Designing a nanobody against a cyclic nucleotide-binding domain protein

The starting design is a 112-residue nanobody (VHH) that sits with all three CDR loops and part of its framework against the target, a cyclic nucleotide-binding domain-containing protein from Pseudomonadota. Every structure here is predicted, and every binding outcome is inferred from those predictions rather than measured.

Target sequence: MSAFGALPDTFIEKVLQFGELVHLEKGELLFRKGERPESFFIVLSGDITIYDDTDAGRHNIRTTDIGESLGFPAMIALRPRMFSSVANCDCLVLRITSQHFAELYEWNLPQFAIFYMNLSRDMSRFLRNCAGVSDENDAVSD

Starting nanobody: EVQLVESGGGLVQAGGSLRLSCVASGIILSDLLNAWYRQPPGNERDWVATIQSDTTNYADSVKGRFTVSRDNAKNTLYLQMNSLEPEDTATYYCWDFKYQIWGQGTLVTVSS

Predicted complex (target, then binder):
């Protein structure tokens, strides 16, 4: 699982305890373009599509799957949400605020570093999708 | 092999109660996240309840009537369903976050 890769159960348990479980029905928005970013999310069940509304219509950027994070770029950059997100089905997500994120740092720095690297990988994949690069063709780093 | 096996489903009259069990095999259930879902006939699977450590959460439609619990000594997740309504008719599935696995489901039919 992307966000929780290479982390022990004790760290994952702490993240689940700090975060808030959020249930979404199909078609519900998780966040909207222009909102202030106080948090990011990890998909626990279901999948969520990040999209933008353009002059040419709705453009889907990335569908996040179980264990992947979303909303992290806006939160870490301290900038309004650039995109919206919608549940494609019944979803369970974990909401992690910037304060919860800082508390994980204070609690266990070595494991927080791994967690941050996992979130950065999710962000890198998202950035590539924004640039129009398919994940299926991404073999250049090896 | 890792499996979740639900049991305890059946036919019950409205107002009745059932207790579902979900036994894990090939693994030992931890204090991480587990859930119950249900799929009504002809409909999509819906979230019912979660348990993480001692914290429980419920869908609004079942809150106050259903109770999720976990007995680590028996390696079993439970769903106590009280005051059953015909709308609770569904196949009930247990789910484990760590292994990302589902049970095969147990059918609950609530007659009016």
């Amino acid at each position: 699982m992307s966000a929780f890769g290479a982390l022990p159960d004790t760290f994952i348990e702490k993240v689940l305890q700090f975060g808030e479980l959020v249930h979404l029905e199909k078609g519900e928005l998780l966040f909207r373009k222009g909102e202030r970013p106080e948090s990011f999310f990890i998909v626990l069940s279901g999948d969520i599509t990040i999209y933008d509304d353009t002059d040419a219509g709705r453009h889907n950027i990335r569908t996040t799957d179980i264990g992947e994070s979303l909303g992290f770029p806006a939160m870490i950059a301290l900038r309004p949400r650039m995109f919206s997100s919608v549940a494609n089905c019944d979803c369970l997500v974990l909401r992690i605020t910037s304060q919860h994120f800082a508390e994980l740092y204070e609690w266990n720095l070595p494991q927080f570093a791994i967690f941050y690297m996992n979130l950065s990988r999710d962000m890198s994949r998202f950035l590539r999708n924004c640039a129009g690069v398919s994940d299926e063709n991404d073999a250049v780093s090896d | 092999e890792v499996q979740l096996v639900e049991s305890g489903g059946g036919l019950v009259q409205a107002g009745g109660s059932l207790r579902l069990s979900c036994v894990a095999s090939g693994i030992i259930l931890s204090d991480l996240l587990n859930a119950w879902y249900r799929q009504p006939p002809g409909n999509e699977r819906d979230w019912v309840a979660t348990i993480q450590s001692d914290t429980t959460n419920y869908a609004d439609s079942v809150k106050g009537r259903f109770t999720v619990s976990r007995d680590n000594a028996k390696n079993t997740l439970y769903l106590q369903m009280n005051s059953l309504e015909p709308e609770d008719t569904a196949t009930y599935y247990c789910w484990d976050f760590k292994y990302q696995i589902w049970g095969q489901g147990t059918l609950v039919t609530v007659s009016s």

Numbering runs sequentially along each chain, not by an antibody scheme. In the binder's CDR3, Phe97 rests against the target's Met1, Phe4, Leu16 and Leu44, and Lys98 forms a salt bridge with target Asp9. CDR1 and CDR2 meet the helical target residues Ile12, Glu13 and Leu16. From the framework, Tyr37 hydrogen-bonds to target Ser45, and Trp47 lies against target His23. Each round mutates the parent sequence, meaning the best design so far.

1. Asp31Ser replaces a CDR1 carboxylate that sits close to the target's negatively charged Glu13. Relative to the parent sequence, the mutation is predicted to make the nanobody a better binder. Ser31 hydrogen-bonds to Glu13, and binder Gln52 gains a hydrogen bond to the backbone of target Leu16. Relief of charge repulsion is the likely reason. Ser31 is carried forward.

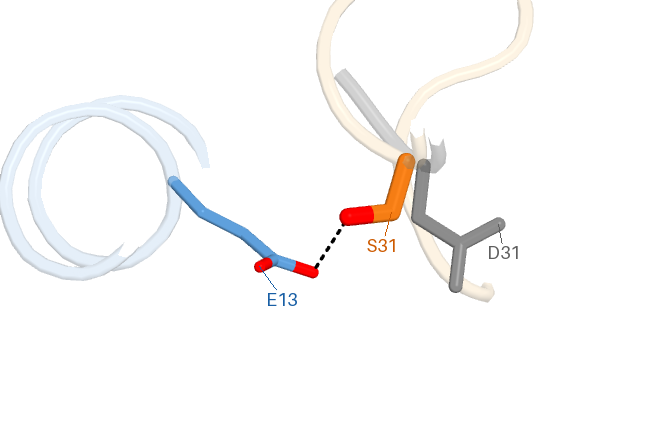
Asp31Ser beside target Glu13, with the old side chain in gray, the new one in orange and the target residue in blue. Each close-up shows one of several predicted models, with close polar atoms joined by dashes; the text goes by what most predictions agree on, which may be fewer bonds.

2. Leu33Ile + Lys98Arg alters a CDR1 leucine touching target Leu44 and the lysine paired with target Asp9. The computed outcome is a greatly destabilized complex. No reliable pose emerges, so there are no new contacts to read. Both mutations are chemically conservative, and this round cannot tell us which does the damage.

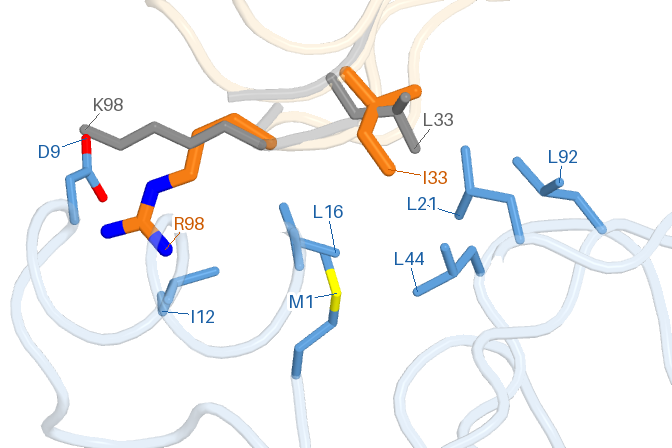
Leu33Ile + Lys98Arg, with target residues including Asp9, Leu16 and Leu44.

3. Leu32Val + Leu33Trp changes adjacent CDR1 leucines. The first lies along the target's Asp9, Ile12, Glu13 and Leu16, and the second meets its Leu44. One would expect this variant to bind far more weakly than the parent sequence. Its placement on the target is uncertain. Valine may be too short, tryptophan too bulky, or both.

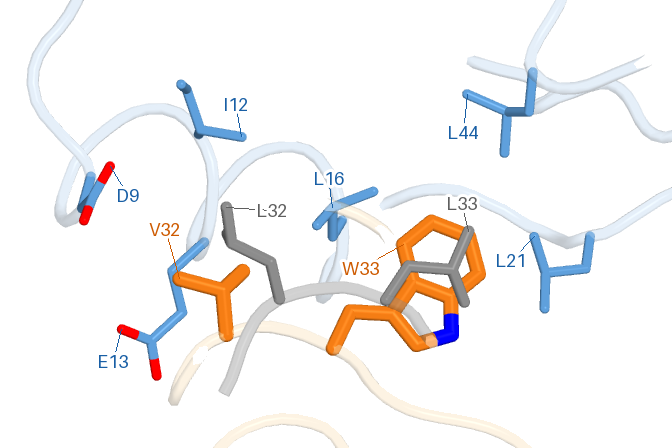
Leu32Val + Leu33Trp, with target residues including Ile12, Glu13, Leu16 and Leu44.

4. Leu32Ile moves the branch point of the side chain lying along target Asp9, Ile12, Glu13 and Leu16. Once it is made, the modelled interaction is undermined. Ile32 touches only Asp9, and binder Ser53 loses hydrogen bonds to target Glu13 and Gln17. With these neighbours, branching next to the backbone seems to seat the loops less well on the helix. The parent sequence keeps Leu32.

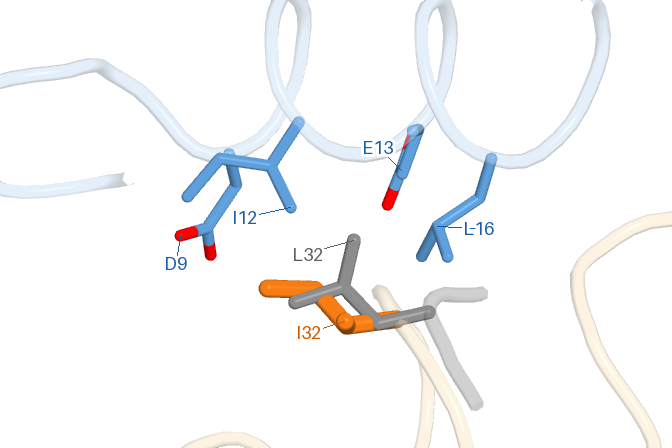
Leu32Ile, with target Asp9, Ile12, Glu13 and Leu16.

5. Trp95Met + Phe97Met replaces two CDR3 aromatics, the first resting on target Leu44 and Ser45, the second on target Met1, Phe4 and Leu44. Swap in the pair and the nanobody is predicted to end up a much weaker binder, with no well-defined pose. Flexible methionines probably cannot reproduce the broad, rigid surface of the rings, though the two effects are not separated.

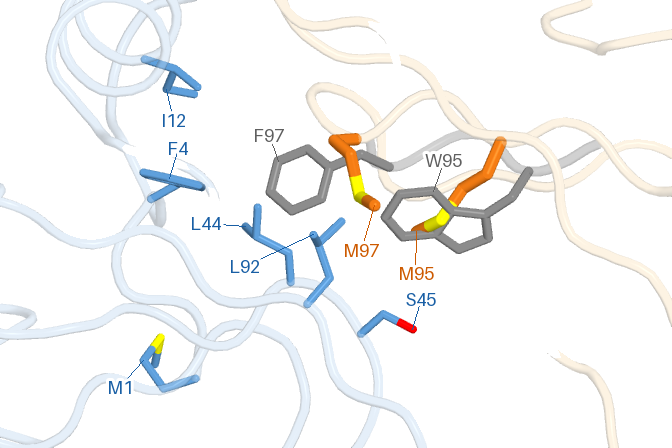
Trp95Met + Phe97Met, with target residues including Met1, Phe4, Leu44 and Ser45.

6. Lys98Asn puts a short, neutral amide in place of the lysine that leans on target Asp9 and forms a salt bridge with it. Relative to the parent sequence, this makes a far poorer binder in the prediction. The nanobody can no longer be placed with confidence. Since this is the only mutation, lysine's charge, its reach or both appear important.

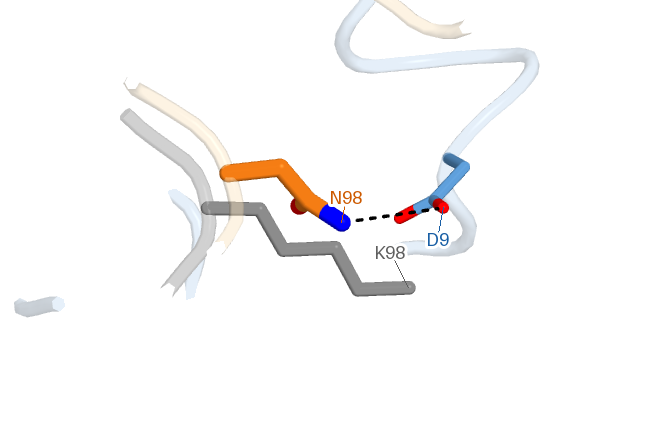
Lys98Asn, with target Asp9.

7. Ser31Asn + Gln100Asn changes the serine hydrogen-bonded to target Glu13 and a CDR3 glutamine touching target Met1 and Ile66. The predicted outcome is a more stable complex. Asn31 only grazes Glu13, Asn100 retains just Ile66, and binder Ser53 loses its hydrogen bond to target Gln17. These contacts do not explain the gain, but they suggest that avoiding negative charge at position 31 matters more than making a hydrogen bond there. Both mutations join the parent sequence.

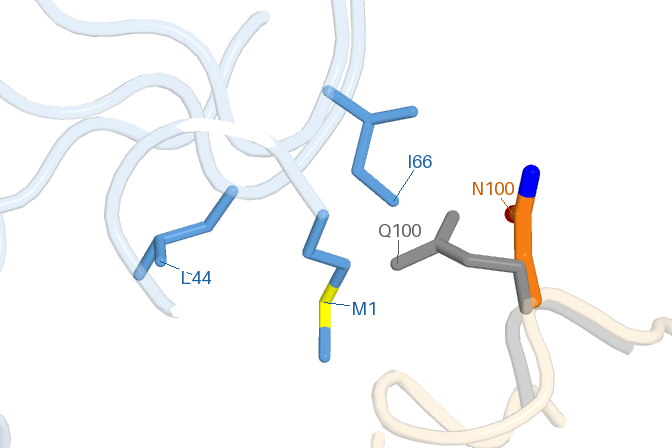
Gln100Asn, with target Met1, Leu44 and Ile66.

8. Phe97Leu + Lys98Arg alters the ring now lying against target Met1, Phe4, Leu44 and Ile66, along with the lysine paired with target Asp9. One would expect the variant to bind much more weakly than the parent sequence. Leu97 touches target Phe4 and Leu16, while Arg98 keeps the salt bridge and adds a hydrogen bond to the backbone of target Leu7. Binder Thr50 and Asn57 both lose target Leu21. Loss of the ring, the larger arginine or both may shift the nanobody on its site.

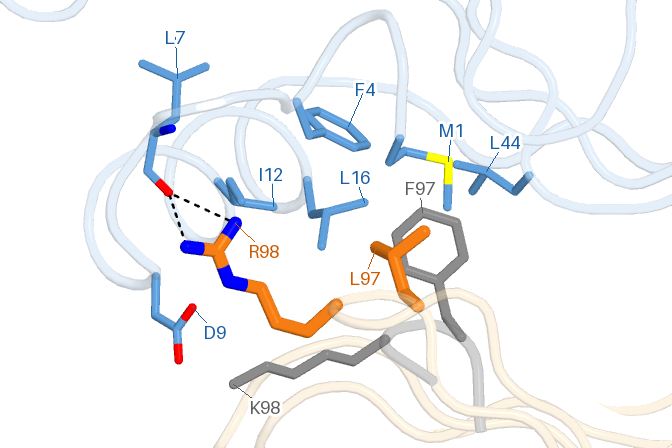
Phe97Leu + Lys98Arg, with target residues including Phe4, Leu7, Asp9 and Leu16.

9. Phe97Trp enlarges the ring that contacts target Met1, Phe4, Leu44 and Ile66. Once it is made, the predicted interaction stays about as it is in the parent sequence. Trp97 keeps those partners, reaches target Ile12 and hydrogen-bonds to the backbone of Leu44. The site apparently has room for a larger aromatic, but the added contacts bring no clear benefit, and Phe97 stays.

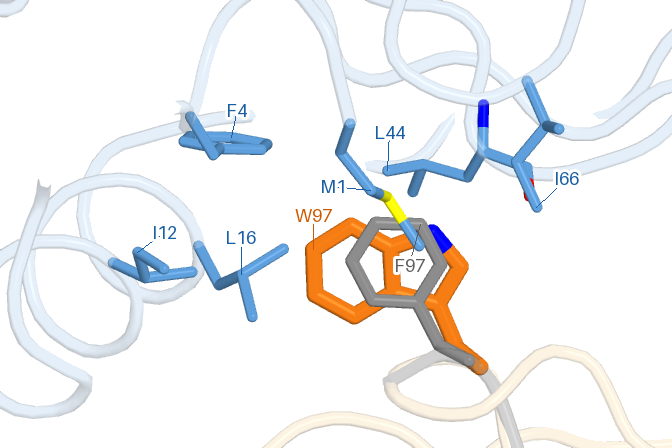
Phe97Trp, with target residues including Met1, Phe4, Ile12, Leu44 and Ile66.

10. Tyr99His changes a CDR3 residue with no consistent contact with the target. Swap it in and the nanobody is expected to bind much like the parent sequence. His99 finds no lasting partner either, which probably explains the indifference. The mutation is not kept.

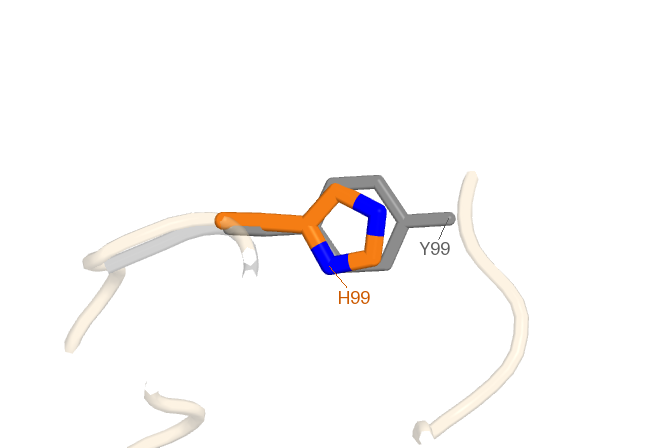
Tyr99His, with no target residue near enough to be drawn.

11. Phe97Tyr adds a hydroxyl to the ring set among target Met1, Phe4, Leu44 and Ile66. Relative to the parent sequence, it is predicted to make a much poorer binder. Tyr97 still meets Met1, Phe4 and Leu44 but loses Ile66. A plausible reason is that the hydroxyl enters nonpolar surroundings without a hydrogen-bond partner, whereas tryptophan finds one.

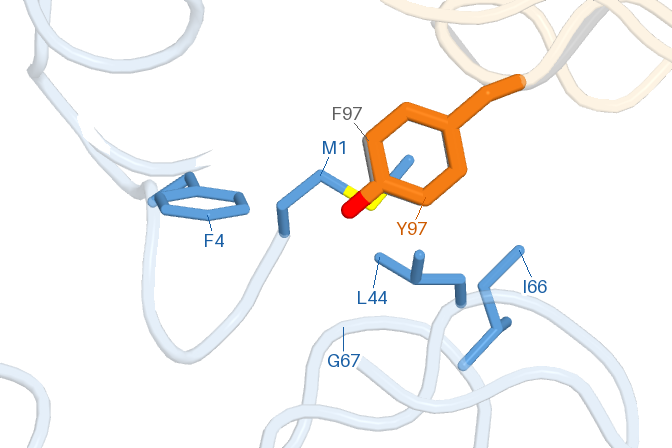
Phe97Tyr, with target Met1, Phe4, Leu44, Ile66 and Gly67.

12. Thr50Pro replaces a CDR2 threonine resting on target Leu21. The computed outcome is a severely destabilized complex, without a dependable pose. Proline restricts the backbone and lacks an amide hydrogen, so it may distort the strand leading into the loop as well as disturb the Leu21 contact.

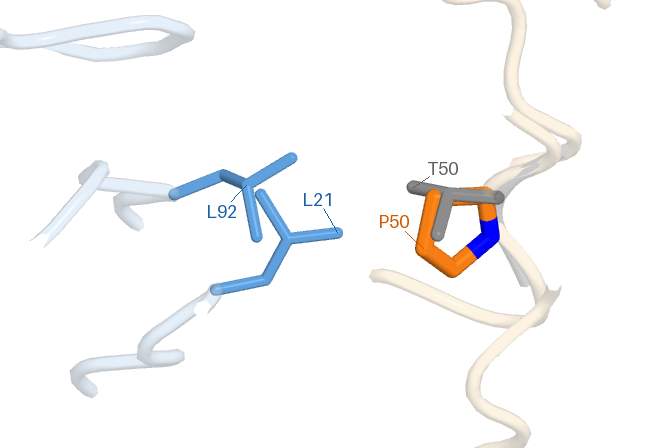
Thr50Pro, with target Leu21 and Leu92.

13. Leu32Ile + Asn34Val + Gln52Thr changes the leucine along target Asp9, Ile12, Glu13 and Leu16, a CDR1 asparagine with no regular target contact, and a CDR2 glutamine touching Leu16. Once these are made, the modelled interaction is strengthened. Ile32 contacts Asp9, Ile12 and Leu16, Val34 has no steady partner, and Thr52 only brushes Leu16. Binder Leu33 moves from target Leu44 to Leu16, binder Ser53 regains its hydrogen bond to target Gln17, and binder Asp54 also meets Gln17. Since Leu32Ile alone is unfavorable in round 4, its new surroundings probably let the loops settle differently on the helix. No single mutation can take the credit, and all three are carried forward.

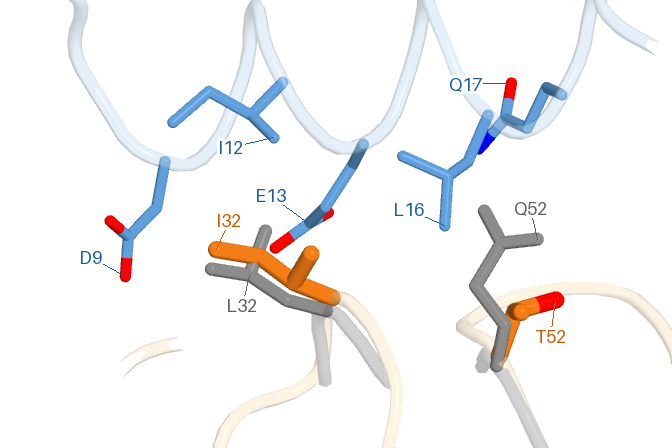
Leu32Ile + Gln52Thr, with target Asp9, Ile12, Glu13, Leu16 and Gln17.

14. Asn31Asp + Ser53Gln + Phe97Glu alters the asparagine grazing target Glu13, the serine bonded to target Gln17, and the ring against target Met1, Phe4, Leu44 and Ile66. One would expect far weaker binding than with the parent sequence. No convincing pose is found. Likely causes include a carboxylate in the hydrophobic patch and renewed repulsion from Glu13, although each mutation's share is unknown.

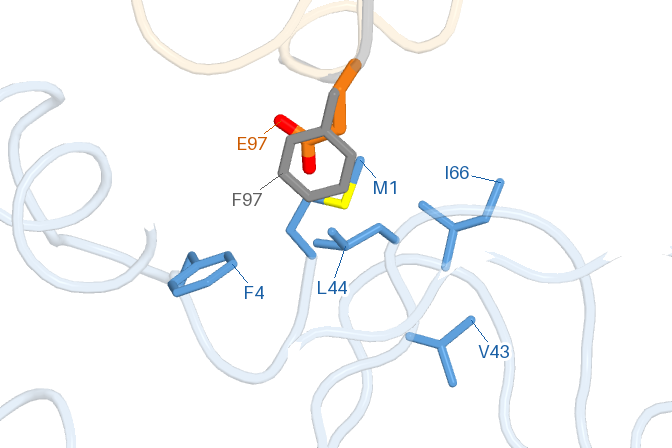
Phe97Glu, laid onto the earlier design's pose, with target Met1, Phe4, Val43, Leu44 and Ile66.

15. Ile32Tyr + Phe97Val enlarges the side chain on target Asp9, Ile12 and Leu16 and shrinks the one on target Met1, Phe4, Leu44 and Ile66. Swap in both and the prediction is a much weaker binder whose position is unresolved. Tyrosine may crowd the helix, and valine may leave the hydrophobic patch underfilled.

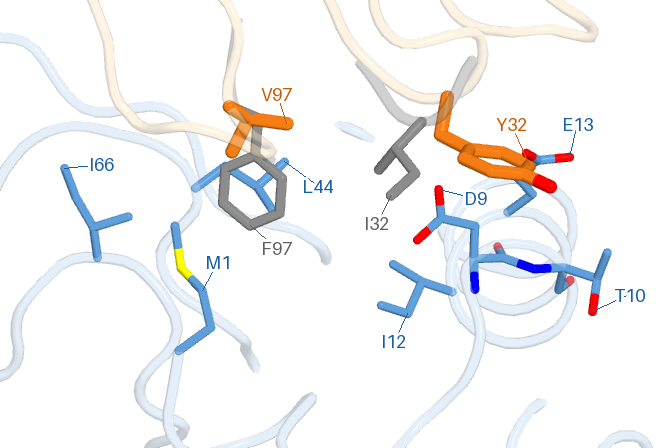
Ile32Tyr + Phe97Val, laid onto the earlier design's pose, with target residues including Asp9, Ile12, Leu44 and Ile66.

The best design overall comes from round 13 and is predicted to bind far better than the start. It differs from the start by Asp31Asn + Leu32Ile + Asn34Val + Gln52Thr + Gln100Asn.

Final nanobody: EVQLVESGGGLVQAGGSLRLSCVASGIILSNILVAWYRQPPGNERDWVATITSDTTNYADSVKGRFTVSRDNAKNTLYLQMNSLEPEDTATYYCWDFKYNIWGQGTLVTVSS

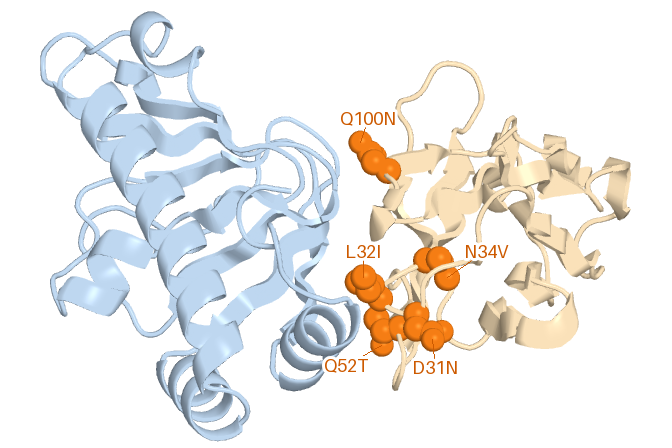
The whole final complex, with the target in pale blue, the binder in pale orange and the side chains that differ from the start as orange spheres.

For this target, the predictions favor phenylalanine or tryptophan at binder position 97, against the target's Met1, Phe4, Leu44 and Ile66, and lysine at 98 to pair with its Asp9. Along the target helix, they favor a neutral polar residue at 31 near Glu13 and aliphatic residues at 32 and 33. Isoleucine at 32 is favored only in the design that also carries Val34 and Thr52. In the modelled interface, binder Ser53 bonds to target Gln17, binder Tyr37 and Trp95 meet target Ser45, and binder Trp47, Thr50 and Asn57 cover target Leu21, though most of these are not tested individually. Position 99 tolerates histidine.

The predictions argue against negative charge at 31, proline at 50, tyrosine at 97 and asparagine at 98. Nonaromatic residues at 95 or 97, large aromatics at 32 or 33, and arginine at 98 also look risky, but that evidence comes only from combined mutations.